# A minibinder for a DUF4907 domain-containing protein

This site on a DUF4907 domain-containing protein from Siphonobacter poses a mixed chemical problem. Exposed backbone and charged side chains lie beside aromatic rings and proline-rich loops, so a binder has to cover nonpolar surface without stranding polar groups.

Target sequence: MFRKRWVWFLFIIGLVAVSFYFWKSRSSSYEVSVFKTDIGWGYQISNQGKPYIRQPMIPGIDGEKGFKDAEQAEAAGKLVLHKIENQEFPPSLTVEELKELGVEIP

Starting binder, 92 residues: MKLRKYKVTKVRLRKKSEDGNDKYMYLQGYKALKGNSYKIYLIGDEIEIYNFKSPKAFSKKFKKLLDKFASDDNYEIENILSKEEEIEEEDQ

In silico complex, binder last:
């Protein structure tokens, strides 16, 4: 009686752990990283460790200018990642989103 | 002839080269703000054009093309701004 209850608890704990692991793995295949260039900061989105999108500069402005710091680049990348995860394709930023990140738009 | 407003997204694809002379292609998505007009342009040495009447089909094809180039080690995908544009089209 007691041994059967113990085995049952271990089985349930195992199922919950496996279910949580698969749920977590399924929901988190894309990653954001940042990198520095001669013109400023950029972001990269990777899928399962492989580069997916690499954006070395601020989109939509004149000239080749990177993000001002790592935090700004990461925020931009996370917003693009959010769109990818919500199946929003194309996963691009708008002028308003860039302004909200602190990007100076001429 | 009439003007139609589109949300236009332009993605730059960089083809890596061993000699450092990279080539660029452009993947452009046009999503009508009103009506059922959706277009994808893949611009390189030649231009490929895909027309859709469904936003679902447009989004699916756009994702398929992005995934195709992302899986190709010779390409880098750069994300570019979405912007509203008015485009002159022939009447239907």
């Amino acid at each position: 009686m007691f041994r059967k209850r113990w085995v049952w608890f271990l089985f349930i704990i195992g199922l919950v752990a496996v279910s949580f692991y698969f749920w977590k793995s399924r929901s988190s295949s894309y990653e954001v990283s940042v990198f520095k260039t001669d013109i400023g900061w950029g972001y990269q989105i990777s899928n399962q460790g492989k580069p997916y999108i690499r954006q070395p500069m601020i989109p939509g402005i004149d000239g080749e200018k990177g993000f001002k710091d790592a935090e700004q680049a990461e925020a931009a990348g996370k917003l693009v990642l959010h769109k990818i995860e919500n199946q929003e394709f194309p996963p691009s930023l708008t002028v308003e989103e860039l302004k909200e990140l602190g990007v100076e738009i001429p | 002839m009439k003007l139609r407003k589109y949300k236009v997204t332009k993605v730059r694809l960089r083809k890596k080269s061993e000699d450092g002379n990279d080539k660029y292609m452009y993947l452009q998505g046009y999503k009508a703000l009103k009506g059922n007009s959706y277009k994808i342009y893949l611009i390189g040495d030649e231009i490929e054009i895909y027309n859709f009447k469904s936003p679902k089909a447009f989004s699916k094809k756009f994702k398929k093309l992005l995934d195709k180039f992302a899986s190709d080690d010779n390409y880098e995908i750069e994300n570019i701004l979405s912007k509203e544009e008015e485009i002159e089209e022939e009447d239907q």

All structures and binding outcomes here are computed predictions, not measurements. Each variant is built on and compared with the working design, the best one so far. Swaps are always in the binder.

## Helix 1 and the strand 5 edge

Swapped into the starting binder, F to Y at position 58 and I to V at position 77 boost predicted binding. In helix 1, the ring at 58 still rests on target P90. In strand 5, the smaller V77 keeps target I53 and the backbone hydrogen bond with target R54 but leaves target Y52, against which binder D67 now packs. Neither swap can be credited alone, and both carry forward.

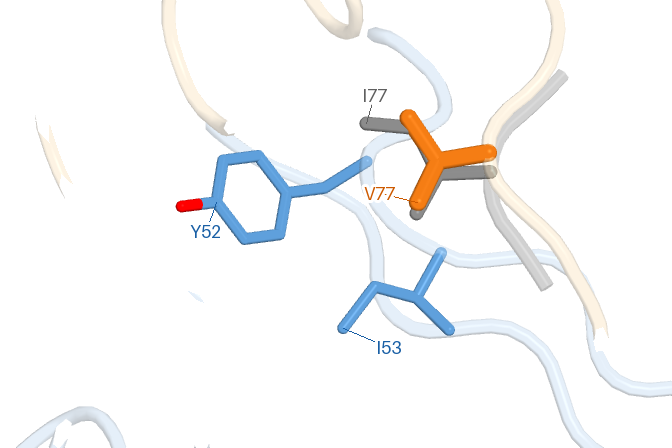
I to V at position 77 beside target Y52 and I53, with the old side chain gray, the new one orange and target residues blue. These views use one predicted model apiece and draw its polar contacts as dashes; only those that persist from model to model count as bonds in the text.

Introducing N to F at position 79, in strand 5, raises predicted affinity. Asparagine's side-chain hydrogen bond to target Q55 goes, the backbone one stays, and the ring lies against target I53, P91 and S92, while binder I80 gives up similar contacts. The ring probably covers this largely nonpolar patch better than an amide can. F79 joins the working design.

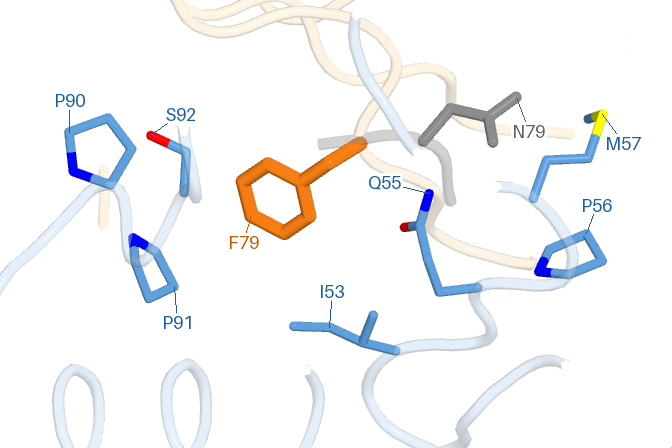
N to F at position 79, with target I53, Q55, P91 and S92.

The next variant pairs Y to R at position 58 with E to D at position 78, and its modelled hold is far looser. R58 only grazes target P90, where tyrosine packed, and the shorter D78 loses target P56. Lost packing on either proline could be responsible.

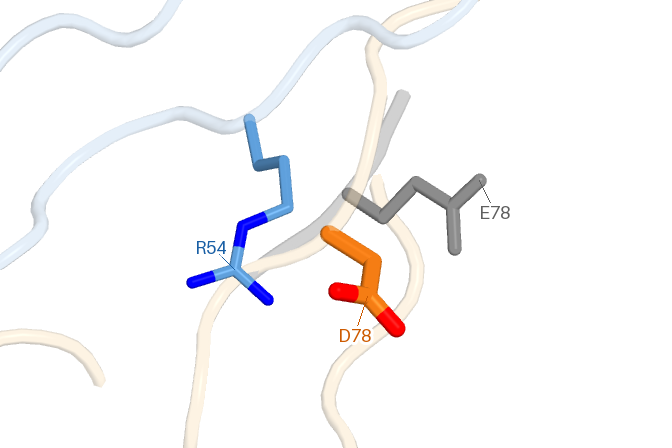
E to D at position 78 near target R54, with the old binder laid onto the new pose.

For E to R at position 78 with F to A at position 79, the computed verdict is strongly detrimental. R78 leaves target P56, and A79 bonds to the backbone of target R54 but makes none of the ring's side-chain contacts. Binder I80 returns to target I53, apparently without compensating.

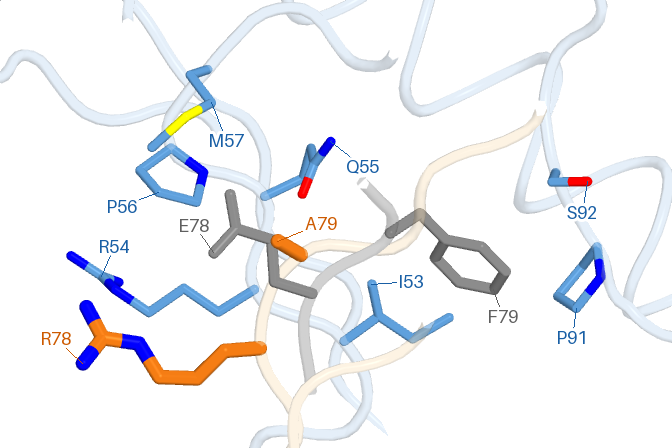
E to R at position 78 and F to A at position 79, with target I53, R54, P56 and P91.

With E to V at position 78 alone, the binder is predicted to grip about the same. Valine keeps target P56 and adds target M57, suggesting that a negative charge is dispensable here. The working design retains E78.

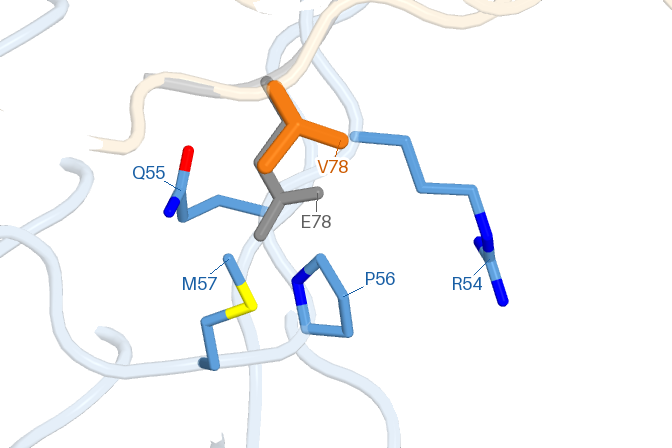
E to V at position 78, with target P56 and M57.

Combining L to K at position 66 with S to G at position 82 greatly weakens predicted binding. In helix 1, L66 sits against target Y52, F89 and P91, while S82 in strand 5 hydrogen-bonds to target S92. The variant has no reliable placement, so its contacts cannot be read. Charge among the rings and a more flexible strand are both plausible causes.

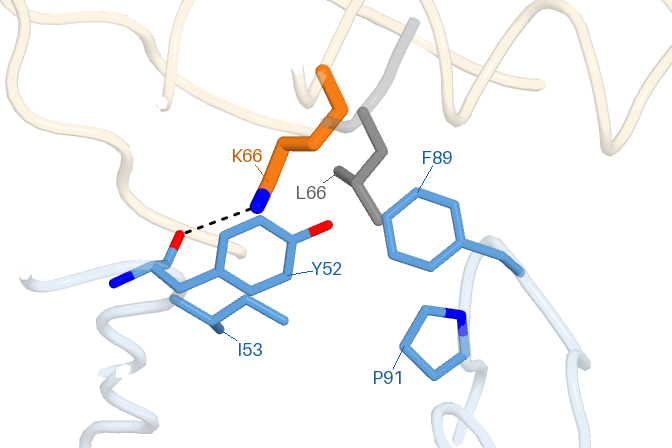
L to K at position 66, with target Y52, I53, F89 and P91.

Swapped into the working design, N to P at position 36 and E to I at position 78 impair predicted binding. Loop position 36 has no stable target contact either way, and I78 only brushes target P56, where glutamate packed. Since valine is tolerated at 78, isoleucine's extra bulk or proline's constraint on the loop may be the cost.

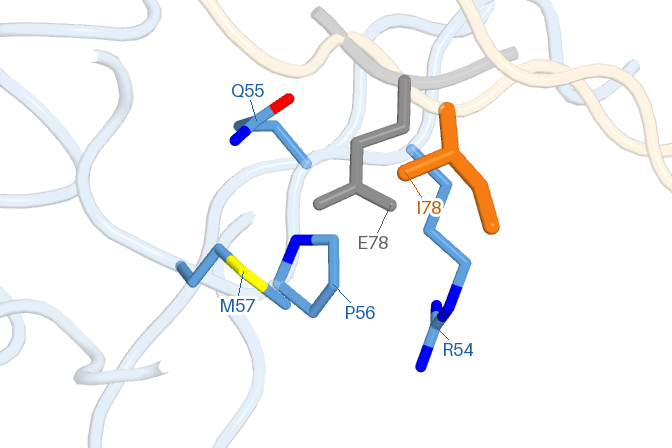
E to I at position 78, with target R54, Q55 and P56.

Introducing F to G at position 79 lowers predicted affinity. The backbone bond to target Q55 survives, but the ring's packing on target I53, P91 and S92 disappears, and binder I80 only partly fills in. This single swap supports a role for the ring, though glycine may also loosen the strand.

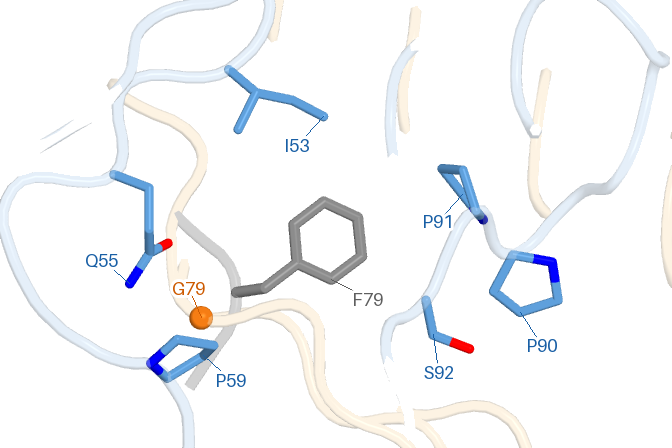
F to G at position 79, with target I53, Q55, P91 and S92.

After K to E at position 7 and V to E at position 77, the modelled hold is far looser. In strand 1, position 7 no longer puts a positive charge near target K83, which ought to help. However, E77 loses target I53 and the backbone bond with target R54, and binder F79 slips off target P91 and S92. A carboxylate at 77 is the likelier problem, though it is not tested alone.

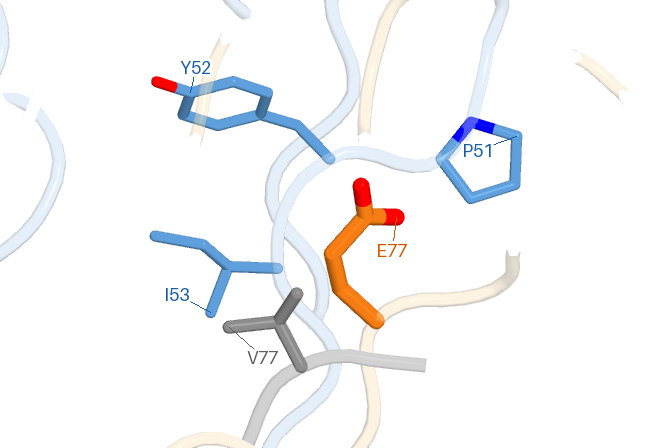
V to E at position 77, with target P51, Y52 and I53.

## The rim and the target's aromatic face

For Q to L at position 28 with K to S at position 83, the computed verdict is strongly detrimental. Position 28, in strand 2, makes no lasting target contact before or after, and binder K83 gives up only a glancing touch on target T94. The contacts do not explain this drop.

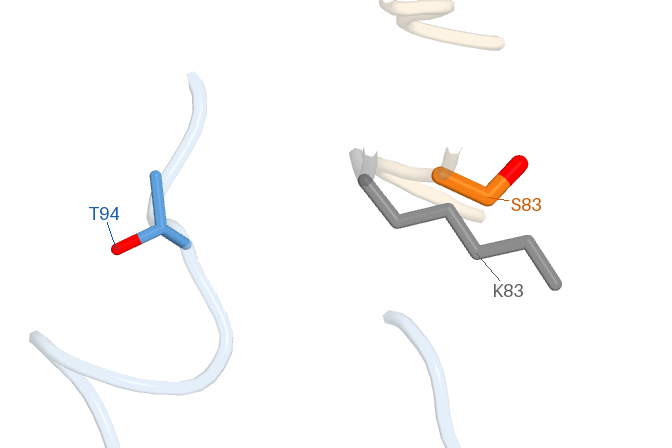
K to S at binder position 83, with target T94.

With K to E at position 63 and F to D at position 79, the binder is predicted to grip far worse. In helix 1, E63 leans on target F89 as lysine did. D79 adds a hydrogen bond to target Q55 but loses the ring's packing, probably a poor trade when a charged group must shed water.

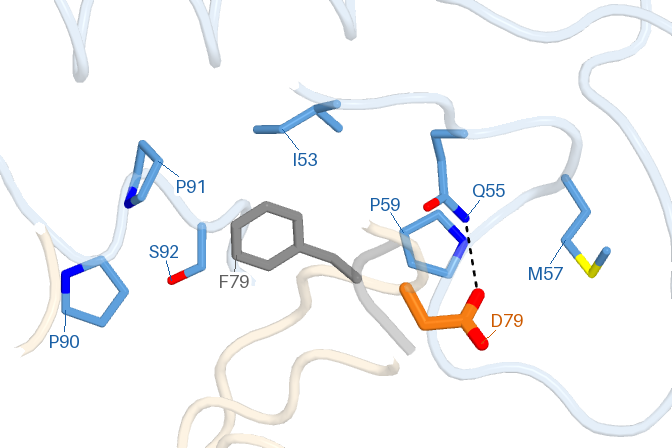
F to D at position 79, with target I53, Q55, P91 and S92.

The swap D to F at position 67, in helix 1, weakens predicted binding. Phenylalanine contacts target Y52 and F89, but aspartate's hydrogen bond to that tyrosine is gone, and binder L66 loses it too. The polar partner appears to be worth more than added nonpolar surface.

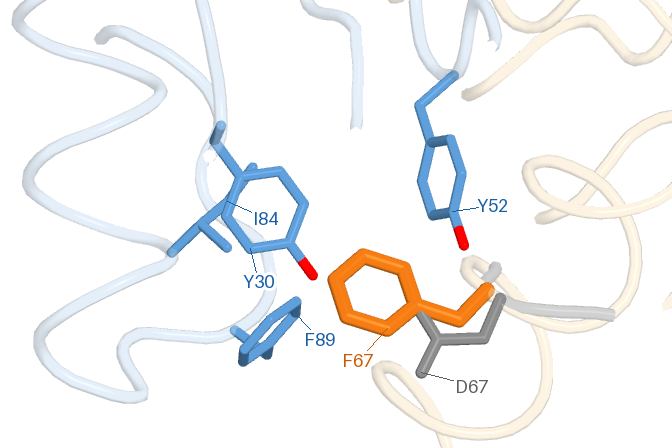
D to F at position 67, with target Y52 and F89.

Swapped into helix 1, S to T at position 59 leaves predicted binding essentially unaltered. A hydrogen bond to the backbone of target F89 gives way to packing against that residue, seemingly an even exchange. S59 stays.

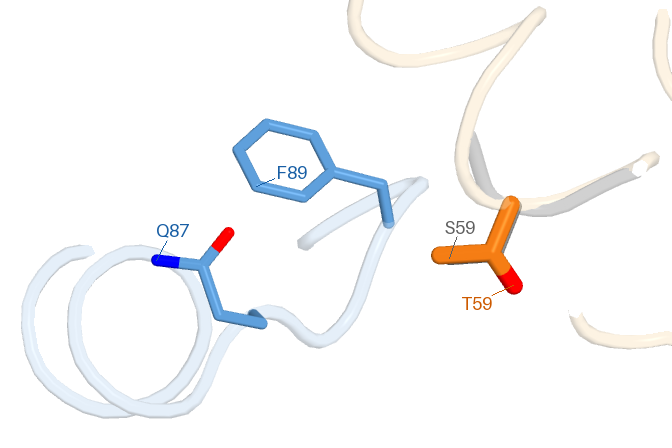
S to T at position 59, with target Q87 and F89.

## Strand 5 and helix 1 against the target loops

Introducing F to Q at position 79 sharply lowers predicted affinity. Glutamine merely skims target R54 through M57, keeping neither the ring's packing nor the backbone bond to target Q55. Binder I80 also loses its backbone bond with target G60. This wider disruption may explain why glutamine costs more than glycine.

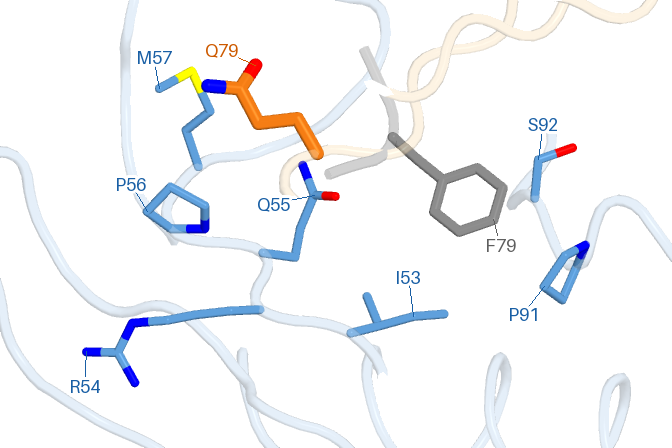
F to Q at position 79, with target I53, R54, Q55, P56 and M57.

After K to A at position 7 and K to G at position 63, the modelled hold is far looser. A7 removes the like charge near target K83, but G63 scarcely reaches target F89, and binder V77 and F79 both leave target I53. Losing lysine's aliphatic stem or destabilizing the helix may contribute, though the swaps are not separated.

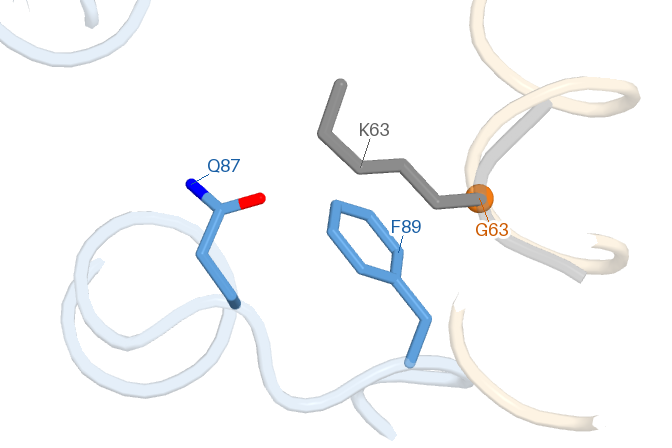
K to G at position 63, with target Q87 and F89.

For F to G at position 79 with S to A at position 82, the computed verdict is detrimental. G79 makes backbone bonds to target R54 and Q55 without the ring's packing, and A82 lacks the hydroxyl that bonded to target S92. The outcome resembles that of G79 alone, leaving serine's contribution unclear.

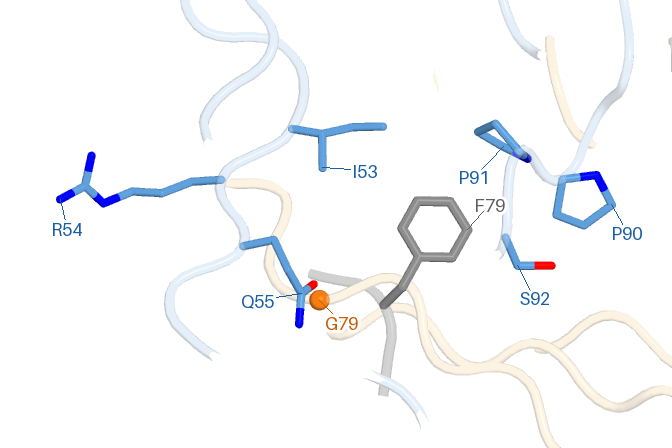
F to G at position 79, with target I53, R54, Q55 and S92.

With F to V at position 62 and L to D at position 81, the binder is predicted to grip better. In helix 1, V62 keeps target P90 and adds target F89. In strand 5, D81 settles against target G60, which leucine hardly reached. Smaller side chains may seat these loops better, although binder L66 loses target Y52 and binder D73 loses its salt bridge with target K50. Both swaps carry forward, with neither credited alone.

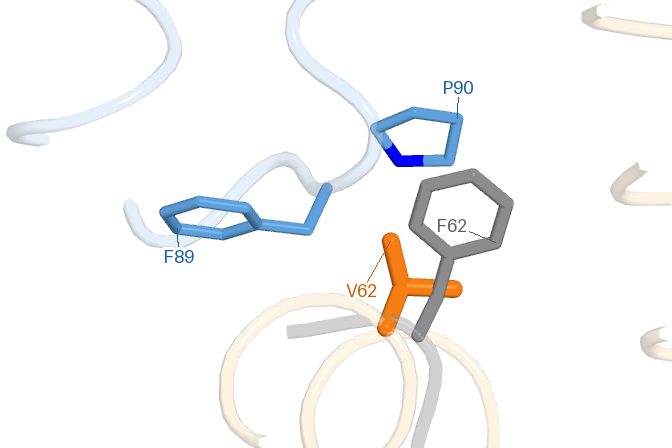
F to V at position 62, with target F89 and P90.

## The whole interface

The best design overall carries Y58, V62, V77, F79 and D81, and is predicted to bind far better than the start, with a confidently modelled interface.

Final sequence: MKLRKYKVTKVRLRKKSEDGNDKYMYLQGYKALKGNSYKIYLIGDEIEIYNFKSPKAYSKKVKKLLDKFASDDNYEVEFIDSKEEEIEEEDQ

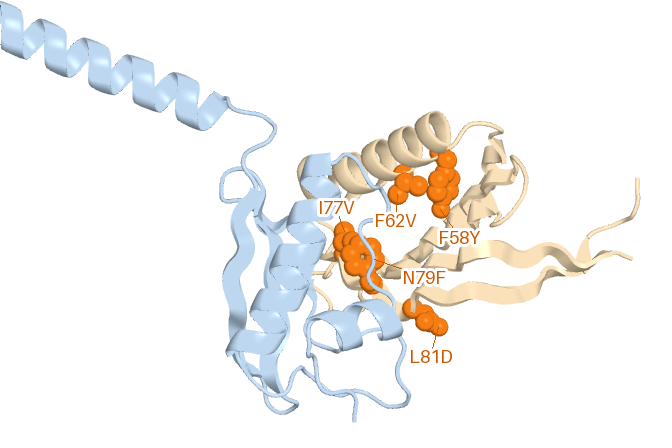
The final complex, with the target pale blue, the binder pale orange and side chains that differ from the start as orange spheres.

The predictions favor a binder strand that hydrogen-bonds through its backbone to target R54, Q55 and G60. The clearest side-chain preference is phenylalanine at 79, covering target I53, P91 and S92. Around it, the favored designs have a small nonpolar residue at 77, glutamate or valine at 78 against target P56, and serine at 82 bonding to target S92.

On helix 1, they favor aspartate at 67 as a partner for target Y52, and accept serine or threonine at 59. Paired swaps suggest covering target F89 and P90 with a ring at 58, a long side chain at 63 and leucine at 66, and support V62 together with D81.

The predictions argue against small or polar residues at 79 and phenylalanine at 67. Less certainly, because those swaps come in pairs, they also disfavor charge at 58, 66 or 77 and glycine at 63.